# Nanobody design against a Chryseobacterium DUF4878 domain-containing protein

Target sequence: MIKKLAYNTFLILIVLSFFSCSKKENKFDNPIFSFFHELNDKNVDSFMKSYYSEKPDYVLSQYRIVLNQLKNSDITITDYNHYEGEKINIDGDTKNIFIISHDQEIITSVKVEDKKVKYLLSINKGKELIGWL

Starting nanobody (numbered sequentially, as is the target): QVQLVESGGGLVQAGGSLRLSCAASGSISNIYVMGWYRQAPGKERELVAAIDFLDITKYADSVKGRFTISRDNAKNTVYLQMNSLKPEDTAVYYCNFESRSTIRKGDKVDDYWGKGTPVTVSS

Predicted complex (target, then binder):
Amino acid sequence: MIKKLAYNTFLILIVLSFFSCSKKENKFDNPIFSFFHELNDKNVDSFMKSYYSEKPDYVLSQYRIVLNQLKNSDITITDYNHYEGEKINIDGDTKNIFIISHDQEIITSVKVEDKKVKYLLSINKGKELIGWL
Amino acid sequence: QVQLVESGGGLVQAGGSLRLSCAASGSISNIYVMGWYRQAPGKERELVAAIDFLDITKYADSVKGRFTISRDNAKNTVYLQMNSLKPEDTAVYYCNFESRSTIRKGDKVDDYWGKGTPVTVSS
Repeated sequence: MIKKLAYNTFLILIVLSFFSCSKKENKFDNPIFSFFHELNDKNVDSFMKSYYSEKPDYVLSQYRIVLNQLKNSDITITDYNHYEGEKINIDGDTKNIFIISHDQEIITSVKVEDKKVKYLLSINKGKELIGWL
Repeated sequence: QVQLVESGGGLVQAGGSLRLSCAASGSISNIYVMGWYRQAPGKERELVAAIDFLDITKYADSVKGRFTISRDNAKNTVYLQMNSLKPEDTAVYYCNFESRSTIRKGDKVDDYWGKGTPVTVSS
């Protein structure tokens, strides 16, 4: 009993210590991680100019509001299909759509295409999504 | 109090196959990476395979083409299909879930680990 408990505790501590000391952040080529890292490293205007250079100005004006809320925030990323709260209904393929929230309040949804966060939650009427920007 | 539970380990002959599974006993929010690590006697723990929430995968060079990681989004479950097993694959296999509240570079993750499932590949 005591030896088994000490062994399990020792193994857990060794694993956590080894992982913390030797484990680098997994460097997936994950576009959502890259998006937030770049957003947090730049001011929002510089970020929009580089990351969303092909978007028209009316889209960028809407994105600016959302990006200011996202920058340097503690956020939760939830697969759209796993989100159990009230959410915007989306017709069609919901793969690679993620809900971004802070303190259980939705900030936006994102859609990943072409290895980038191509769309933010865009055209709404209240909480109803009527299109993507 | 959430525990990860591995299954599917055991004894198998070289050239054989095993499928490992790992699921959480309760709810874990914000799981961004699921992975498998292994540790053979006298060796350091090494990454075997990992998969993120976009299904982007990474593999150790020693297992590429033989092992396949996958996950079930609905069940917070990760799998490792191990084919063409070799004696050098003998190890205790651990699953790992990483969660976090922010995506900033260098931010700490909250790690969840299983107790491990032994895999022995006989020659």

All structures here are computer models, and every effect on binding is predicted from them rather than measured.

## Round 1: D52Y + G106L

In the nanobody's CDR2, Asp52 lies against target Phe28 and hydrogen-bonds to target Asn30, while Gly106 in CDR3 has no lasting contact. With both swapped, the design is a far poorer predicted binder. The model cannot place it reliably. A bulky tyrosine probably cannot reproduce the aspartate's close hydrogen bond, though replacing a flexible glycine could also disturb CDR3.

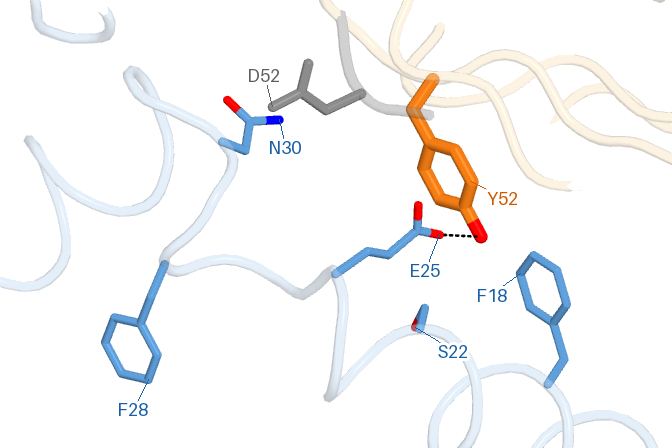
D52Y near target Glu25, Phe28 and Asn30, with the old side chain gray, the new one orange and target residues blue. In every panel, a dashed line is a polar contact in that particular model; only those that persist from model to model count as bonds in the text.

## Round 2: F53Y + L54F

These CDR2 neighbors cover a largely hydrophobic patch: Phe53 touches target Asn30, Ile32, Phe33, Ile77 and Phe98, and Leu54 touches target Pro31, Ile32, Phe98 and Val112. The variant ranks far worse, and its docking is uncertain. Both swaps look conservative, but a snug patch may have no room for an extra hydroxyl or a ring in place of leucine.

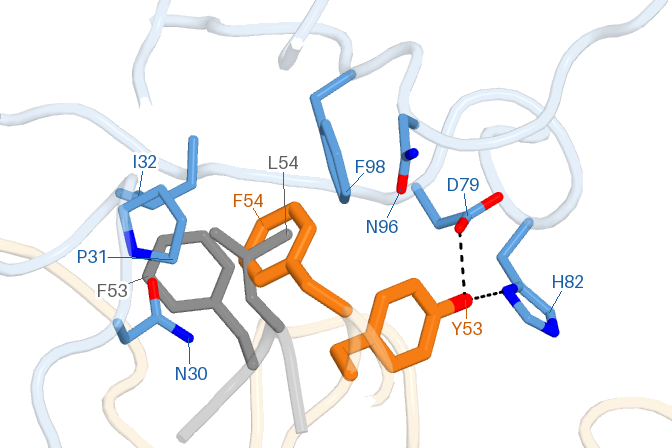
F53Y and L54F beside target Asn30, Pro31, Ile32 and Phe98.

## Round 3: Y32E + V33W

In CDR1, Tyr32 rests on target Phe33 and Ile77 and hydrogen-bonds to the latter's backbone; Val33 meets target Phe28. By the model, this pair is much less likely to bind. No dependable arrangement emerges. Glutamate would bring charge to a greasy surface, and tryptophan could crowd Phe28.

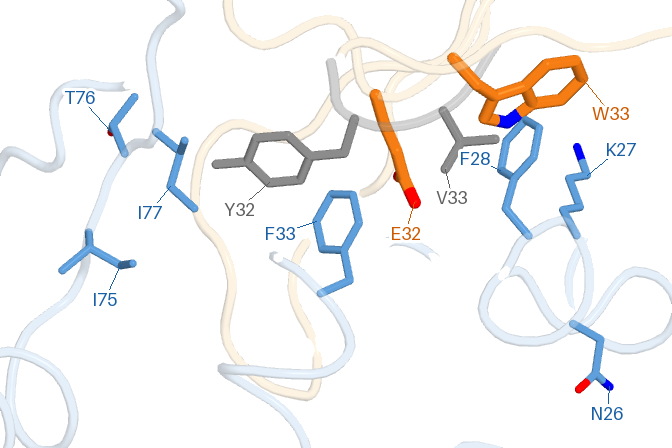
Y32E and V33W with target Phe28, Phe33 and Ile77.

## Round 4: V33A + R104G

The nanobody's Val33 sits against target Phe28, and Arg104 in CDR3 only grazes target His37, Asn40, Asn72 and Asp74. The result is a better predicted binder and becomes the parent sequence, the design on which further swaps are made.

The pose shifts. Ala33 still touches Phe28, Gly104 just brushes Asn40, and the nanobody's Arg100 now lies on target Phe33. Trimming side chains may let the loops settle more comfortably, although neither swap can be credited alone.

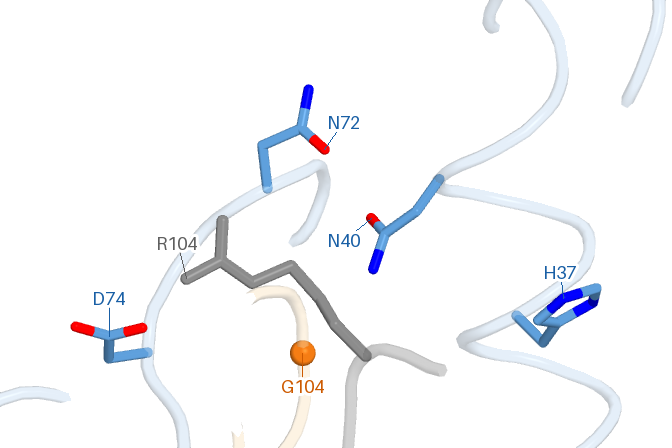
R104G near target His37, Asn40, Asn72 and Asp74.

## Round 5: Y32T + I51M

Tyr32 of the nanobody leans on target Phe33 and Ile77, bonding to the Ile77 backbone, whereas Ile51 in CDR2 hardly reaches target Phe28. A much weaker binder is expected. Thr32 only skims Phe33, Met51 remains marginal, and the nanobody's Ala33 and Lys58 both lose their packing on Phe28. Threonine seems too short to replace the ring, and the loosening apparently spreads.

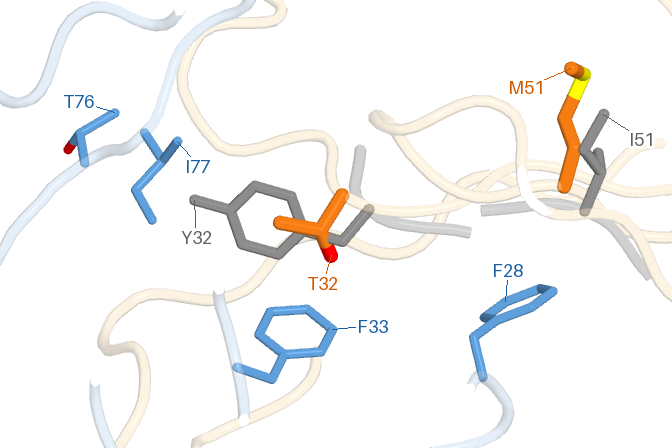
Y32T and I51M with target Phe28, Phe33, Thr76 and Ile77.

## Round 6: F53N + K58I

Both swaps fall in CDR2, where Phe53 spans target Asn30, Ile32, Phe33, Ile77 and Phe98, and Lys58 lies along target Phe28. This design ranks better and takes over as the parent sequence.

Asn53 keeps the Phe98 contact and hydrogen-bonds to target Asn30, while Ile58 stays on Phe28. The nanobody's Tyr32 gives up its bond to Ile77 and gains packing on target Phe28 and Asn30, and its Leu54 picks up target Asn96. A well-placed polar bond may be worth more here than broad aromatic coverage, or isoleucine may simply suit the Phe28 ring better than lysine.

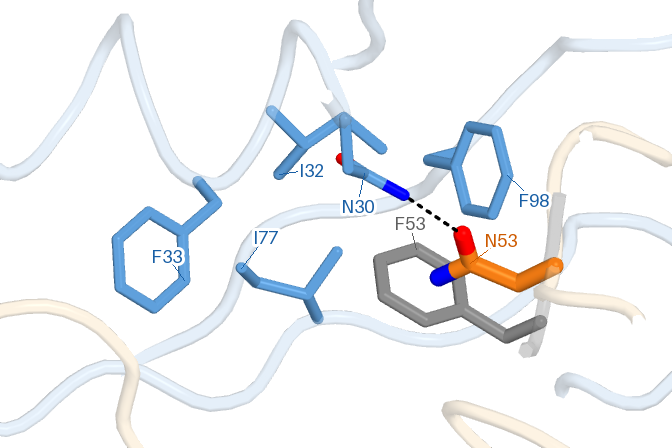
F53N among target Asn30, Ile32, Phe33, Ile77 and Phe98.

## Round 7: N53F + S101P

The nanobody's Asn53 bonds to target Asn30 and touches Phe98; Ser101 in CDR3 is only fleetingly near target Ile75 and Thr76. Predicted binding is poorer. The restored Phe53 contacts target Asn30, Ile32 and Phe98 without the hydrogen bond, and the nanobody's Tyr32 leaves Asn30. Pro101 hardly touches Thr76, though nearby Ile103 gains a backbone bond to target Ile75. This fits a preference for asparagine at 53, but the proline could also be responsible.

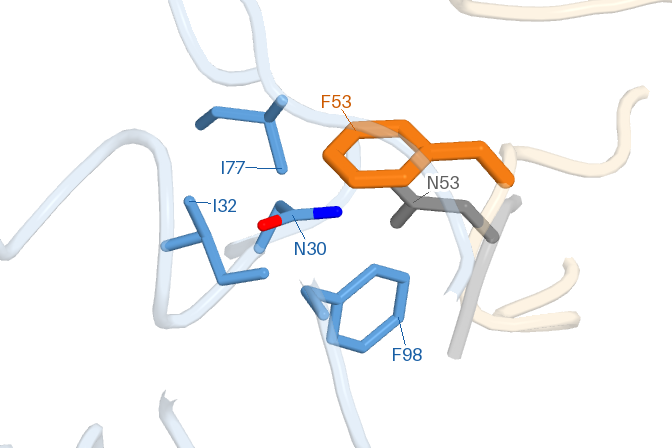
N53F beside target Asn30, Ile32, Ile77 and Phe98.

## Round 8: I51N + S101G

Neither nanobody residue does much at the interface: Ile51 grazes target Phe28, and Ser101 grazes target Ile75 and Thr76. The variant ranks much worse.

The new side chains are equally peripheral. Elsewhere, the nanobody's Tyr37 and Ile103 gain bonds to target Lys27 and Ile75, but its Asp55 loses a salt bridge to target Lys95, and its Asn73 loses bonds to target Asp79 and His82. Position 51 usually faces a nanobody's core, so a polar residue there may unsettle CDR2, while glycine may loosen CDR3.

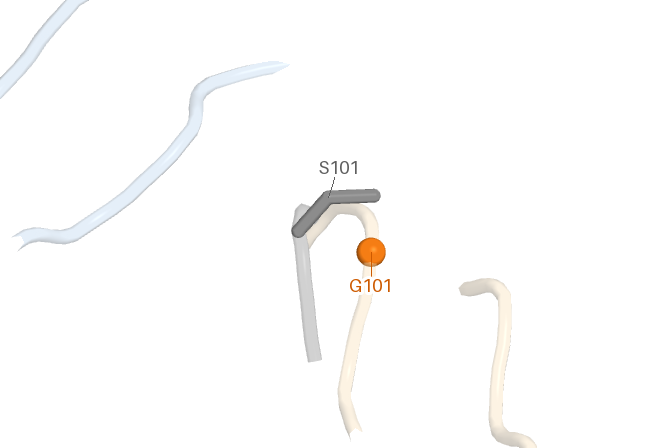
S101G, with no target residue close enough to draw.

## Round 9: A50W + S101T

Ala50 in CDR2 sits against target Phe28, and Ser101 in CDR3 makes only glancing contact with target Ile75 and Thr76. The model finds this design far less likely to bind and settles on no clear complex. Tryptophan is the likelier cause, since it could fill the space that Phe28 occupies.

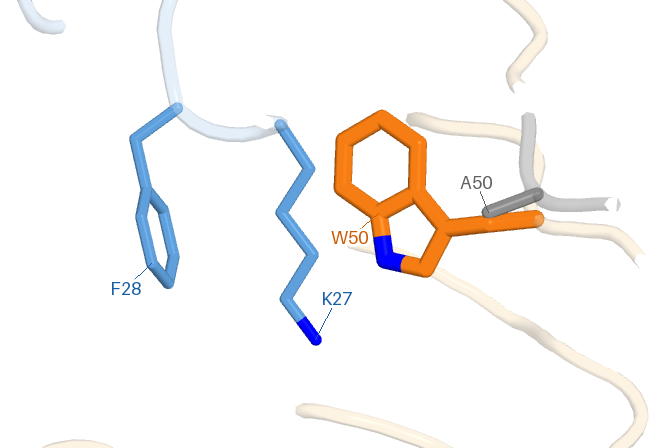
A50W next to target Lys27 and Phe28.

## Round 10: Y32S + E98L

The nanobody's Tyr32 now contacts target Phe28 and Asn30, and Glu98 in CDR3 forms a salt bridge with target Lys27. These swaps give a far poorer predicted binder. Its position on the target is unresolved. Serine removes the ring and leucine the charge, so the target loop carrying Lys27 and Phe28 plausibly loses both kinds of support.

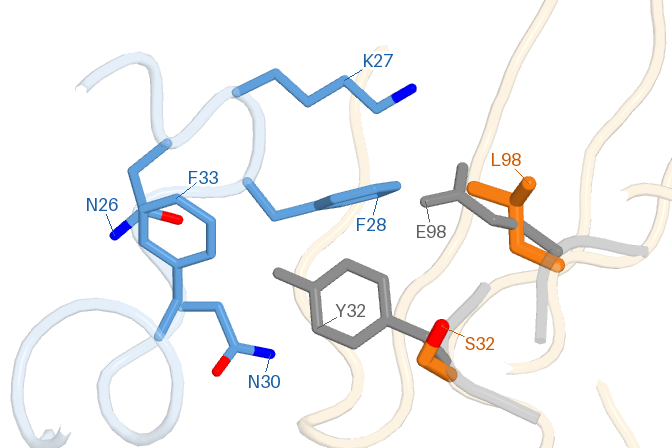
Y32S and E98L overlaid on the parent's pose, near target Lys27, Phe28 and Asn30.

## Round 11: Y32M + I51T

Again the nanobody gives up Tyr32, on target Phe28 and Asn30, together with Ile51, at the fringe of Phe28. The design is expected to bind more weakly. Met32 lies on target Phe33 instead, Thr51 stays marginal, and framework Asn73 loses its bond to target Asp79. Methionine may preserve some of the tyrosine's hydrophobic bulk without matching its shape.

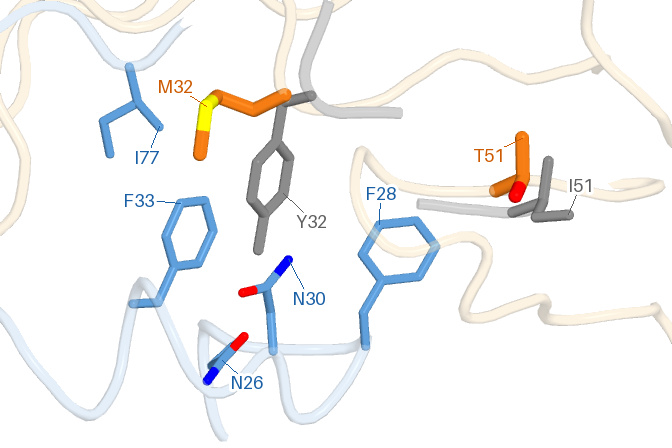
Y32M and I51T with target Phe28, Asn30 and Phe33.

## Round 12: L54Y + I58S

In CDR2, Leu54 nestles among target Pro31, Ile32, Asn96, Phe98 and Val112, and Ile58 covers target Phe28. The ranking falls sharply, and the model offers no trustworthy pose. Tyrosine may overfill the leucine's site, while serine would leave part of Phe28 uncovered.

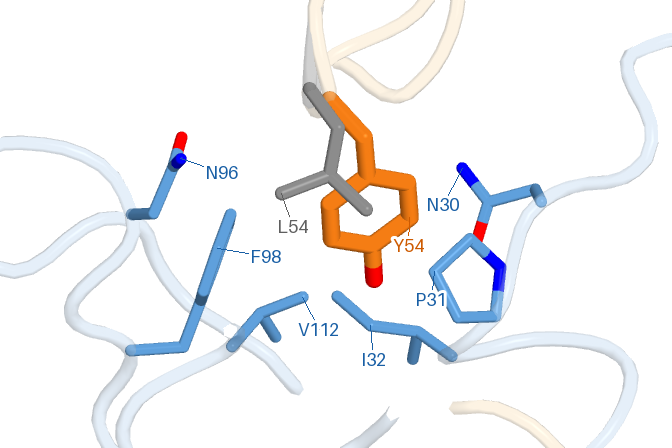
L54Y overlaid on the parent's pose, among target Pro31, Ile32, Phe98 and Val112.

## Round 13: L54Y + K105D

The same swap at Leu54, in the target's Ile32 and Phe98 patch, is paired with one at CDR3's Lys105, which rests on target Asn72. This too is a much poorer predicted binder, with no well-defined docking. Suspicion falls on the shared tyrosine, although Asp105 could also be repelled by nearby target Asp74.

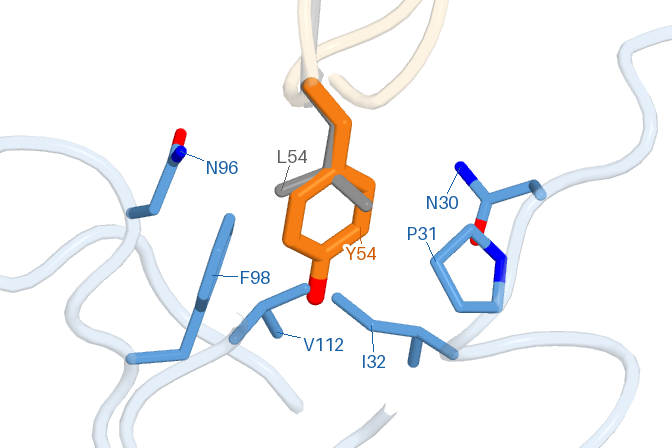
L54Y overlaid on the parent's pose, near target Ile32, Asn96, Phe98 and Val112.

## Round 14: N30V + Y32F

In CDR1, the nanobody's Asn30 touches target Thr76, and its Tyr32 touches target Phe28 and Asn30. By the model, binding becomes less likely. Phe32 retains those contacts and adds target Phe33, but Val30 only skims the target strand from Thr76 to Thr78. Either the looser contact at 30 or the missing tyrosine hydroxyl could account for the drop.

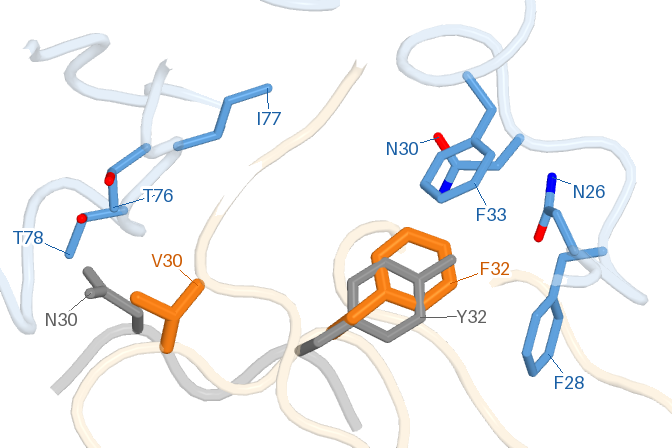
N30V and Y32F with target Phe28, Asn30, Phe33 and Thr76.

## Round 15: L54D + G104D

The nanobody's Leu54 occupies the patch around target Ile32, Phe98 and Val112, and its Gly104 just reaches target Asn40. With aspartate at both, a far weaker binder is expected. No convincing complex forms in the model. Burying a carboxylate among hydrophobic groups is costly, and given the earlier aromatic swaps, this site seems selective for both shape and chemistry.

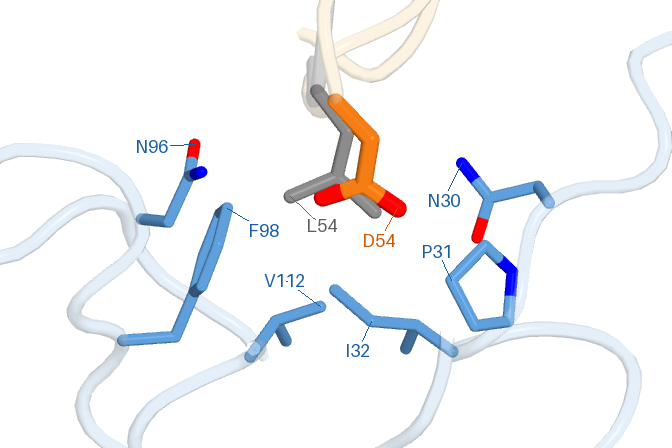
L54D overlaid on the parent's pose, among target Pro31, Ile32, Phe98 and Val112.

## Round 16: A33E + I103Y

Ala33 in CDR1 contacts target Phe28, and Ile103 in CDR3 contacts target Phe33 and Ile77. The variant ranks about level with the parent sequence, which is retained.

Glu33 stays on Phe28 and forms a salt bridge with target Lys27, but the nanobody's Glu98 loses its own bridge to that lysine. Tyr103 extends the packing to target Ile32 and Phe36. One salt bridge seems merely to replace another, and the contacts do not explain why the broader packing brings no net gain.

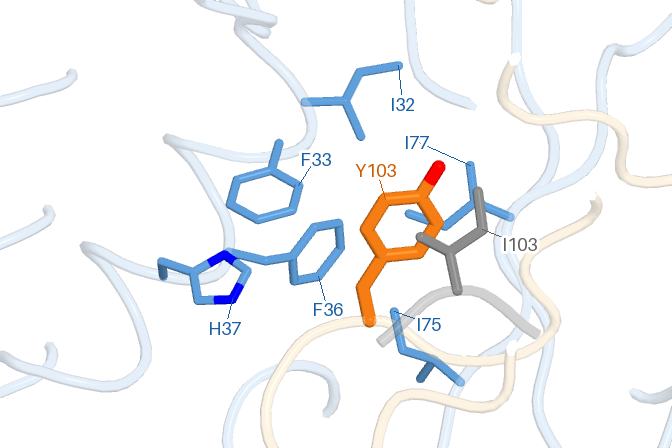
I103Y against target Ile32, Phe33, Phe36 and Ile77.

## Round 17: N30V + I56M

The nanobody's Asn30 lies on target Thr76, and Ile56 in CDR2 lies on target Phe28. Predicted binding is much poorer, and the placement is unreliable. Val30 also appeared in the milder decline of round 14, so flexible methionine may add a cost by supporting Phe28 less firmly than branched isoleucine.

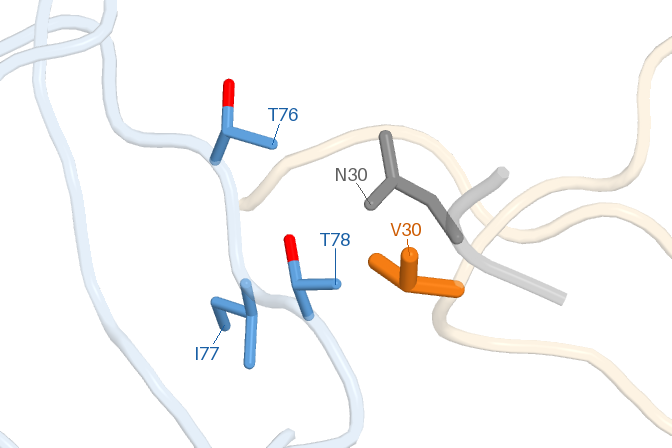
N30V beside target Thr76, Ile77 and Thr78.

## Round 18: S101N + T102S

In CDR3, Ser101 scarcely meets target Ile75 and Thr76, while Thr102 hydrogen-bonds to the Ile75 backbone. The new design is expected to be a stronger binder, and both swaps are kept.

Asn101 hydrogen-bonds to Thr76, and Ser102 bonds to target Asp74 while pairing backbone to backbone with Ile75. The nanobody's Asp107 gains a bond to target His37, though its Tyr32 leaves Phe28. Asparagine probably offers polar reach that serine, proline, glycine and threonine lack, and dropping the methyl at 102 may let the backbones approach.

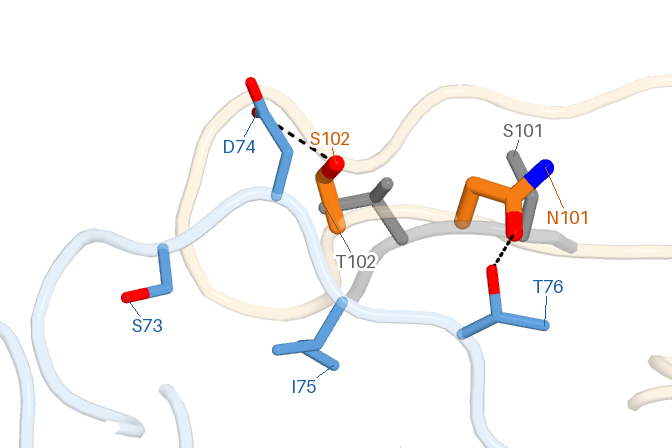
S101N and T102S along target Ser73, Asp74, Ile75 and Thr76.

## The final design and what the target wants

The best design is that of round 18, carrying V33A + F53N + K58I + S101N + T102S + R104G. It ranks far better than the starting nanobody, and its interface is modelled with confidence.

Final sequence: QVQLVESGGGLVQAGGSLRLSCAASGSISNIYAMGWYRQAPGKERELVAAIDNLDITIYADSVKGRFTISRDNAKNTVYLQMNSLKPEDTAVYYCNFESRNSIGKGDKVDDYWGKGTPVTVSS

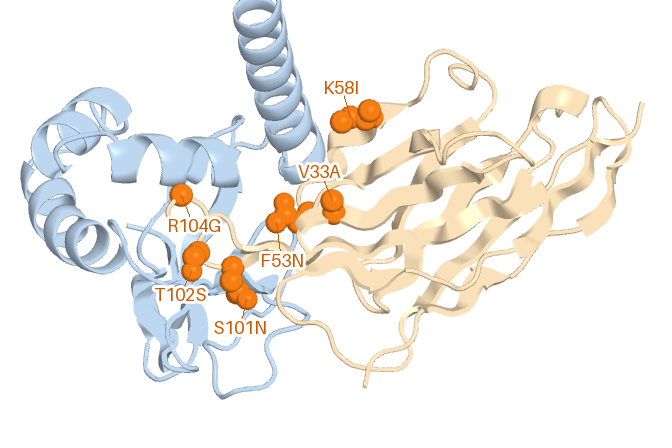
The final complex, with the target pale blue, the nanobody pale orange and side chains that differ from the start as orange spheres.

Because the swaps came in pairs, single-position preferences are inferences. Around target Phe28, the predictions favor a compact cradle of nanobody residues: alanine at 33 and 50, isoleucine at 56 and 58, and Asp52, which joins Asn53 in hydrogen-bonding to target Asn30. They favor leucine at 54 for the target's Pro31, Ile32, Phe98 and Val112 patch, flanked by Asp55 pairing with target Lys95. Nanobody position 32 does best with tyrosine, and 103 suits isoleucine, or apparently tyrosine, against target Phe33, Phe36 and Ile77.

Along the target's Asp74 to Thr76 stretch, the predictions favor polar partners: the nanobody's Asn30, Asn101, Ser102 and Lys105, with glycine at 104. Framework Asn73 and Asn76 add hydrogen bonds to target His82.

The changes to avoid, by the model, are large aromatics at nanobody positions 33, 50 and 52, rings or charge at 54, short or acidic residues at 32, valine at 30, and replacement of Ile51, even though it has almost no contact with the target.